Shaping a nanobody against an IS200/IS605 family transposase

The target was an IS200/IS605 family transposase from an uncultured Draconibacterium species, possibly a single domain of the protein.

Target sequence: MSYTRILIHCVWTTKDRKRTILPVIRKELIQHFIEYANAKEIHLLEVNVWENHCHALISLGRNQTIAEIMRMMKGESSHWLNNSGKLPFKFLWQDDYYAVSVSESHMKAVYRYITGQEVHHKKMSWEEELNLFLAKYPNS

The binder was a nanobody of 116 residues.

Starting sequence: QVQLQESGGGLVQAGGSLRLSCAASGNTFSIEAMGWYRQAPGKEREFVAGIEDGDTRYADSVKGRFTISRDNAKNTVYLQMNSLKPEDTAVYYCAAFSGLSVQLYWGQGTQVTVSS

A model of the two together, with the target as the first chain:
């Protein structure tokens, strides 16, 4: 039996980065991601949601691809949101996403970063956050 | 701030029609989408129809019978309700989404009663 330990930090945004994730639906969306990931055997270590983007830390299974996981999580959640009736408009994710590997030694820091999204966004915009994120991985 | 005022509710016989109006005032420039919801006694509030930049969405239960439209010059959204059924009886609420505040604003509601 092969052993794999591949940790991925994923980030994706709403279509055109529109601030469409209302505070009232944020908790339900997080719970929906957790339940869906569990049902599909996606090892989701942490997920958080802000007004126009999501962060996830996953342990990639040896028979899984990042593209498949992102397609499943984004596709199912947009379908669920659109059928929930909580929004008077069609909810869309942006097609693209960011996914970068996380060393075991950095996992705890990334986990804390993801859990602290509300505190981070009291002090910085998404654009500032993205710039800091990309600075860590300029040749990914 | 956005304020919403519904009008046009009332009592109507099954098969009849009503037209609801919702006038928006205040910071209306921030409104990106508007819609209608309804709540029958003992039920949760449910989506009826929505409009964003001319794109419309409808609940399955009202497709083909209800039409949402918007007059941007008047900051007003309308719900034309045709072929009304007793199960359409509810309080109808206007909603507006502001992308600036990332918030839904609600009107106070207007009663629609459809008698058999």
């Amino acid at each position: 039996m092969s052993y794999t330990r591949i940790l991925i930090h994923c980030v994706w945004t709403t279509k055109d980065r529109k601030r469409t994730i209302l505070p009232v639906i944020r908790k339900e969306l997080i719970q929906h991601f957790i339940e869906y990931a569990n049902a599909k055997e996606i090892h989701l270590l942490e997920v958080n949601v802000w007004e126009n983007h999501c962060h996830a830390l996953i342990s990639l299974g040896r028979n899984q691809t990042i593209a498949e996981i992102m397609r499943m999580m984004k596709g199912e959640s947009s379908h669920w949101l659109n059928n929930s009736g909580k929004l008077p408009f069609k909810f869309l994710w942006q097609d693209d996403y960011y996914a970068v590997s996380v060393s075991e030694s950095h996992m705890k820091a990334v986990y804390r970063y993801i859990t602290g999204q509300e505190v981070h966004h009291k002090k910085m915009s998404w654009e500032e956050e993205l710039n800091l994120f990309l600075a860590k991985y300029p040749n990914s | 701030q956005v304020q919403l005022q519904e009008s046009g509710g009332g009592l109507v016989q099954a098969g009849g029609s009503l037209r609801l109006s919702c006038a928006a005032s205040g910071n209306t420039f921030s409104i990106e989408a508007m819609g209608w919801y309804r709540q029958a006694p003992g039920k949760e509030r449910e989506f009826v129809a929505g409009i964003e930049d001319g794109d419309t969405r409808y609940a399955d239960s009202v497709k083909g019978r209800f039409t949402i439209s918007r007059d941007n010059a008047k900051n007003t959204v309308y719900l034309q309700m045709n072929s009304l059924k007793p199960e359409d009886t509810a309080v109808y609420y206007c909603a507006a989404f502001s992308g600036l505040s990332v918030q839904l604003y609600w009107g106070q509601g207007t009663q629609v009663t459809v008698s058999s």

The site consisted mainly of two target loops, one around R19 and the other around F89, where lysines and arginines mingled with hydrophobic residues. Numbering runs sequentially along each chain and follows no antibody scheme. Nothing was measured: all structures and effects on binding were computed. Each trial was compared with the parent, the best design up to that point.

Trial 1 combined S98→D and L104→I in CDR3, and the predicted outcome was a loss of binding. S98 had made no steady contact, while L104 had rested against target L22 and P88. The mutant could not be placed reliably on the target, so the cause could have been the new charge, the altered branching or both.

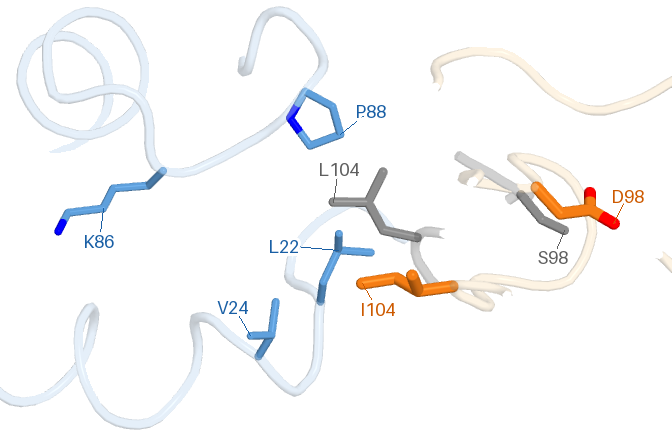
S98→D and L104→I near target L22, V24, K86 and P88, with old side chains gray, new ones orange and target residues blue. The close-ups each come from a single predicted structure, whose polar contacts are dashed; a bond that most other predictions lack is treated as absent in the text.

With E52→T in CDR2, the binder of trial 2 appeared to match the parent in modelled binding. Glutamate had formed a salt bridge with target K18 and lain against F89, and threonine kept only the F89 contact. The salt bridge therefore seemed to add little, as is common for charge pairs exposed to water. E52 stayed.

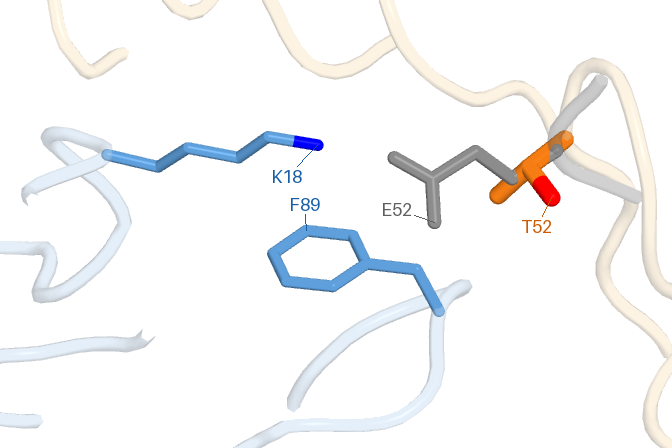
E52→T with target K18 and F89.

In trial 3, G50→T in CDR2 lowered predicted binding. The glycine had just grazed target P88, and with threonine no trustworthy complex emerged. A branched side chain may have found no room where there had been only a hydrogen.

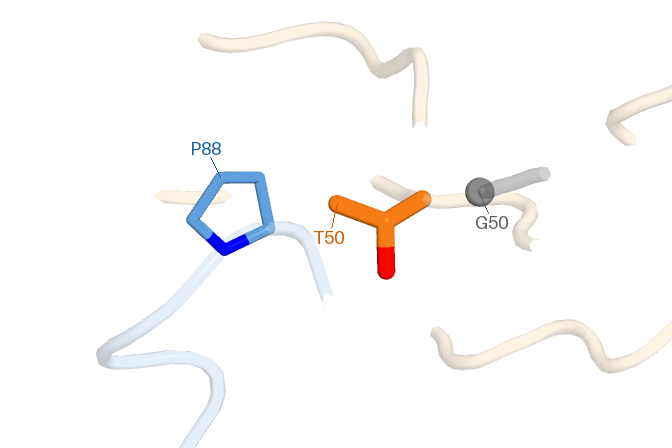
G50→T with target P88.

Introducing E32→Q into CDR1 in trial 4 raised the computed affinity. Glutamate had no lasting contact, and its neutral counterpart only brushed target T20. So faint a contact did not explain the gain, but Q32 was carried forward in the new parent.

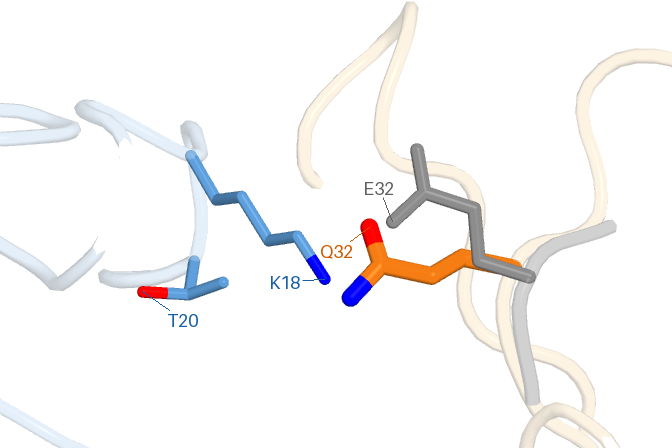
E32→Q with target K18 and T20.

For the trial 5 variant, with R57→L in CDR2 and V102→N in CDR3, predicted affinity fell sharply. R57 had hydrogen-bonded to the backbone of target N82, L87 and F89 and lain along F89 and K90, while V102 had leaned on target R19 and E51. The mutant's position was too uncertain to assign new contacts, although a leucine side chain cannot donate hydrogen bonds as arginine does.

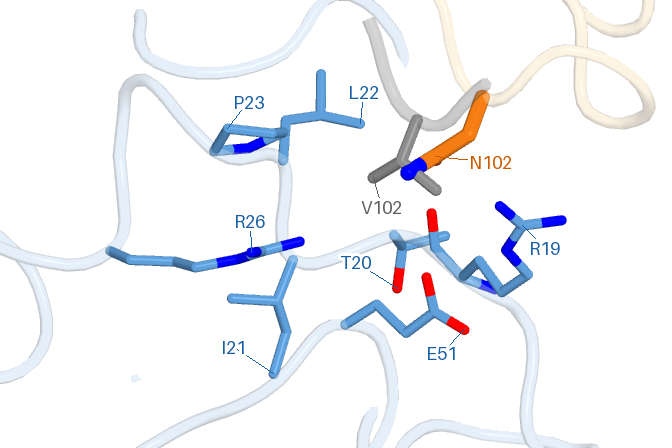
V102→N with target R19 to P23, R26 and E51.

Trial 6 made V102→N alone, and the computed outcome was a loss of binding. Asparagine hydrogen-bonded to target R26 and the backbone of R19 and I21, and touched L22 and E51. The backbone of binder G99 also bonded to target R19. These additions evidently did not pay off, perhaps because polar groups must shed water to pair. The loss was smaller than in trial 5, which suggested that R57→L had carried a cost of its own.

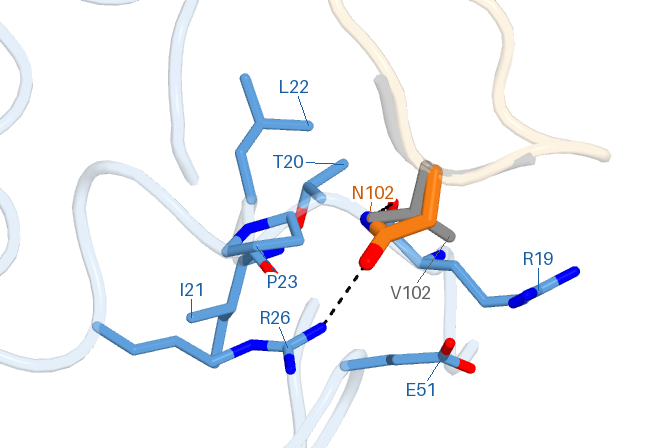
V102→N alone, with target R19 to P23, R26 and E51.

With V102→E, the binder of trial 7 was predicted to outbind the parent. Where valine had touched target R19 and E51, glutamate lay against K18 and R19, bonding to the backbone of R19 and forming a salt bridge with its side chain. The whole binder shifted. In its framework, E44 paired with target K27, F47 reached K86, and Y37 met V24 while losing its bond to the G85 backbone. Binder R57 gave up its backbone bonds to target N82 and L87. An acid suited this basic loop, but the gain may have owed as much to the new pose. E102 joined the parent.

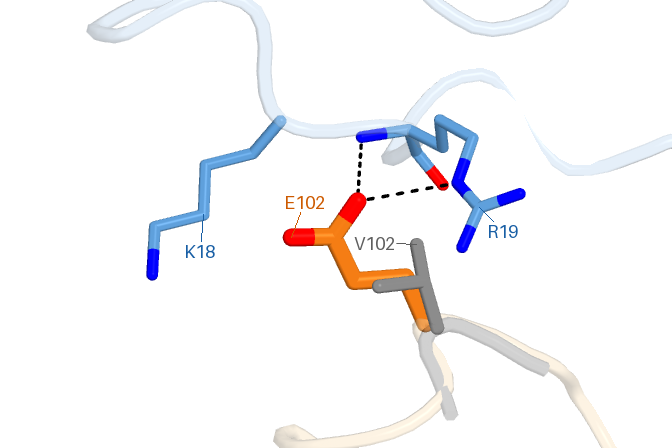
V102→E with target K18 and R19, the old binder laid onto the new pose.

In trial 8, Q32→E in CDR1 and L104→W in CDR3 together lowered modelled binding. Q32 had by now only skimmed target F89, and the restored glutamate formed a salt bridge with K18. Leucine had contacted target L22, whereas tryptophan spread across L22, L87, P88 and F89 and bonded to the R19 backbone. Binder E102 lost its own bond to that backbone, and F97 left target L22. New contacts had thus come at the expense of old ones.

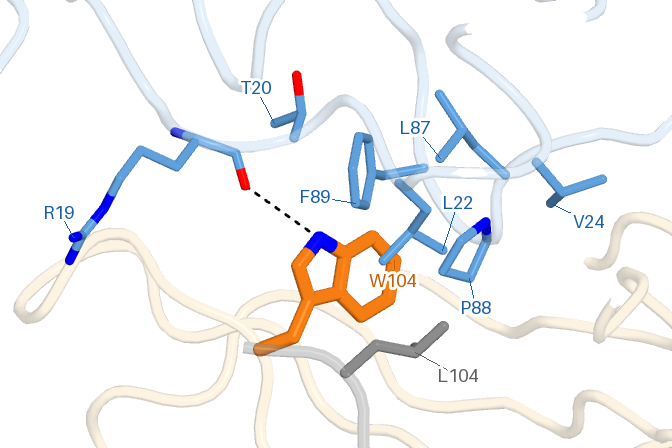
L104→W with target R19, T20, L22, V24 and L87 to F89.

Introducing L104→W alone in trial 9 lowered the predicted affinity. The ring made the same contacts as in trial 8, and again its neighbours rearranged. Binder Y37 traded target V24 for L22 and the K86 backbone, F97 traded L22 for K18, and S101 lost its backbone bond to R19. In this parent, making room for the ring apparently cost more than it returned.

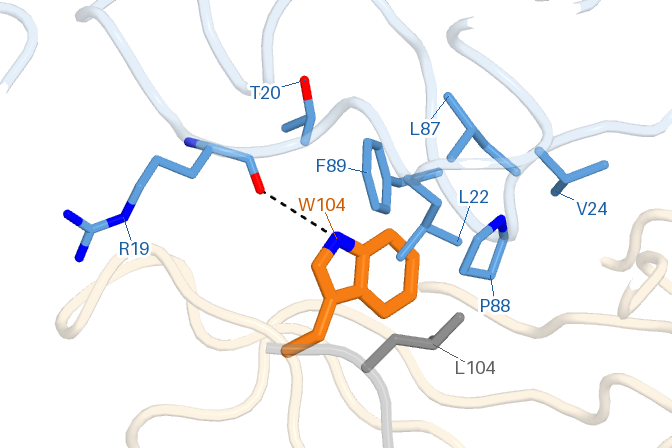
L104→W alone, with target R19, T20, L22, V24 and L87 to F89.

For the trial 10 variant, with Y58→W in CDR2 and S101→P in CDR3, computed affinity fell steeply. Either ring at position 58 scarcely reached target G85. The backbone of S101 had bonded to target R19, whereas proline made no steady contact, although binder Y37 gained a bond to the K86 backbone. Proline lacks an amide hydrogen and restricts loop shape, making it the likelier cause, but neither mutation was tried separately.

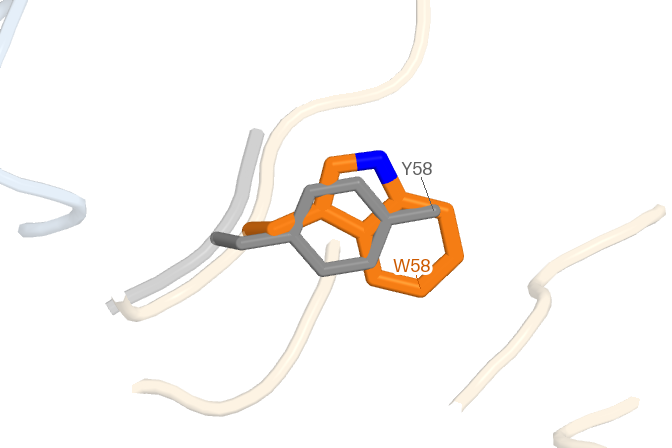
Y58→W, with no target residue near enough to be drawn.

Trial 11 combined E102→N and L104→W in CDR3, and the predicted outcome was a gain in binding. Asparagine gave up the salt bridge but kept the contacts with target K18 and R19 and the bond to the R19 backbone. Tryptophan also bonded to that backbone and covered T20 as well as L22, L87, P88 and F89. Binder Y37 and S101 changed contacts as in trial 9, and F97 moved from target L22 to T20.

Both mutations were carried forward, although N102 had been unfavorable alongside L104 in trial 6, and W104 alongside E102 in trial 9. The two positions therefore appeared coupled. Possibly the shorter, neutral asparagine let the ring settle more fully between the target loops.

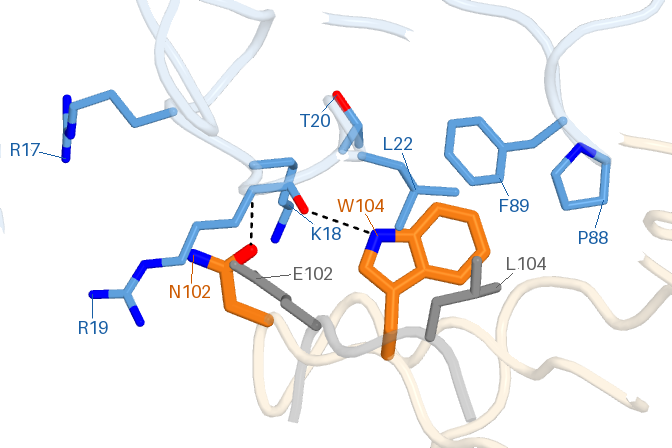
E102→N and L104→W with target R17 to T20, L22, P88 and F89.

With A33→I in CDR1, the binder of trial 12 was modelled as equal to the parent in binding. Both residues sat against target P88 and F89. Binder N102 gained a bond to the target's R17 backbone, but the Y37 bond to K86, the E44 salt bridge with K27 and the F97 contact with F89 disappeared. The extra bulk seemed merely to redistribute contacts, and A33 stayed.

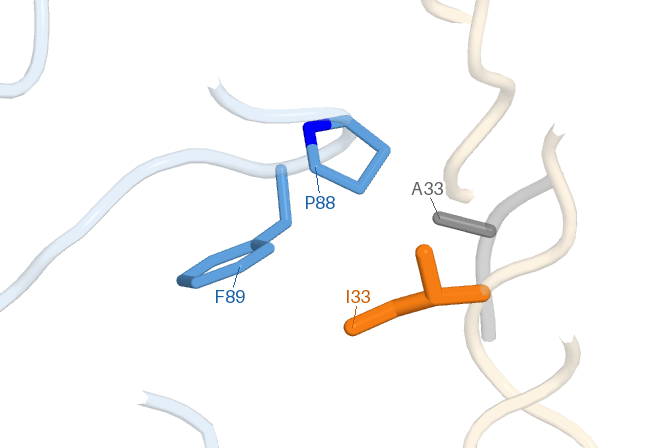
A33→I with target P88 and F89.

In trial 13, I51→V in CDR2 kept predicted binding steady. Both side chains made only glancing contact with target P88, so the missing carbon probably mattered little. The parent was unchanged.

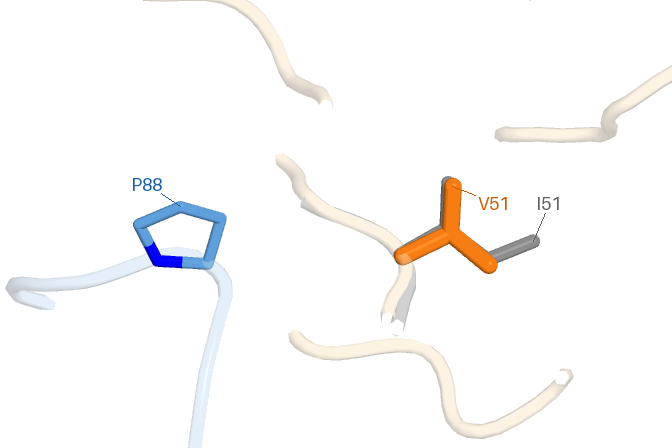
I51→V with target P88.

Introducing R57→K into CDR2 in trial 14 lowered the computed affinity. Arginine had lain against target F89 and K90, whereas lysine touched P88 and F89 and bonded to the N82 backbone. Binder W104 also lost target T20. Since the charge was preserved, arginine's reach and flat guanidinium group were probably what suited this spot.

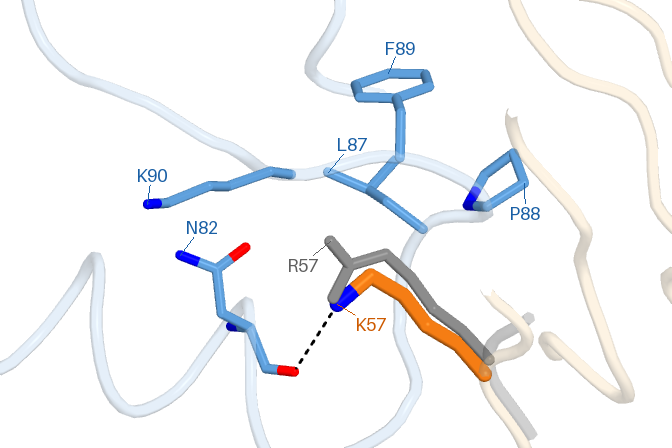
R57→K with target N82 and L87 to K90.

For the trial 15 variant, with E52→Y and R57→T in CDR2, predicted affinity fell markedly. Both original residues had rested on target F89, with E52 bonded to the K90 backbone and R57 lying against K90. No dependable pose was found for the mutant. The loss fitted the other replacements of R57, but the bulky tyrosine could also have contributed.

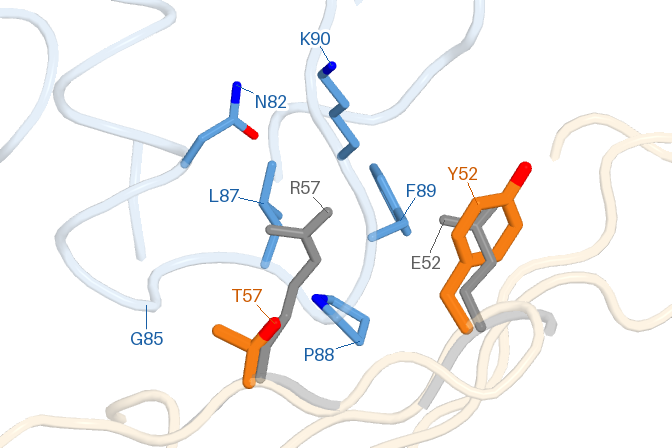
E52→Y and R57→T with target N82, G85 and L87 to K90.

The best design was that of trial 11, which differed from the start by E32→Q, V102→N and L104→W. It was predicted to bind far better than the starting nanobody, and its interface was modelled with confidence.

Final sequence: QVQLQESGGGLVQAGGSLRLSCAASGNTFSIQAMGWYRQAPGKEREFVAGIEDGDTRYADSVKGRFTISRDNAKNTVYLQMNSLKPEDTAVYYCAAFSGLSNQWYWGQGTQVTVSS

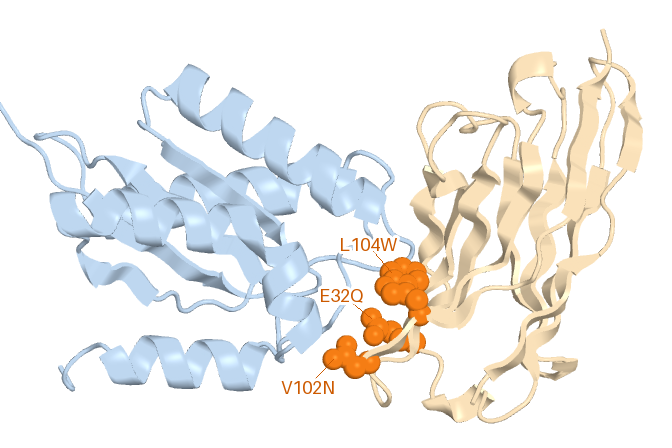
The final complex, with the target pale blue, the binder pale orange and the side chains that differ from the start as orange spheres.

The predictions favored a binder that covered the target's hydrophobic L22, L87, P88 and F89 while hydrogen-bonding to the exposed loop backbone. In CDR3, this meant an aromatic F97 and a large W104 spanning both loops, with a short, neutral N102 joining W104 on the target's R19 backbone. With leucine at 104, glutamate was preferred at 102. In CDR2, the predictions favored arginine at 57 against target F89 and K90, and glycine at 50. The framework completed the interface, with aromatic Y37 and F47 on the target's hydrophobic patch and acidic E44 opposite K27.

Neutral glutamine was favored at binder position 32, while 33, 51 and 52 tolerated the single mutations tried. The predictions argued against replacing R57, placing threonine at 50, or installing only half of the N102 and W104 pair. Proline at 101 was suspect, though never isolated. On this target, added hydrogen bonds and salt bridges were not in themselves a guide to better predicted binding.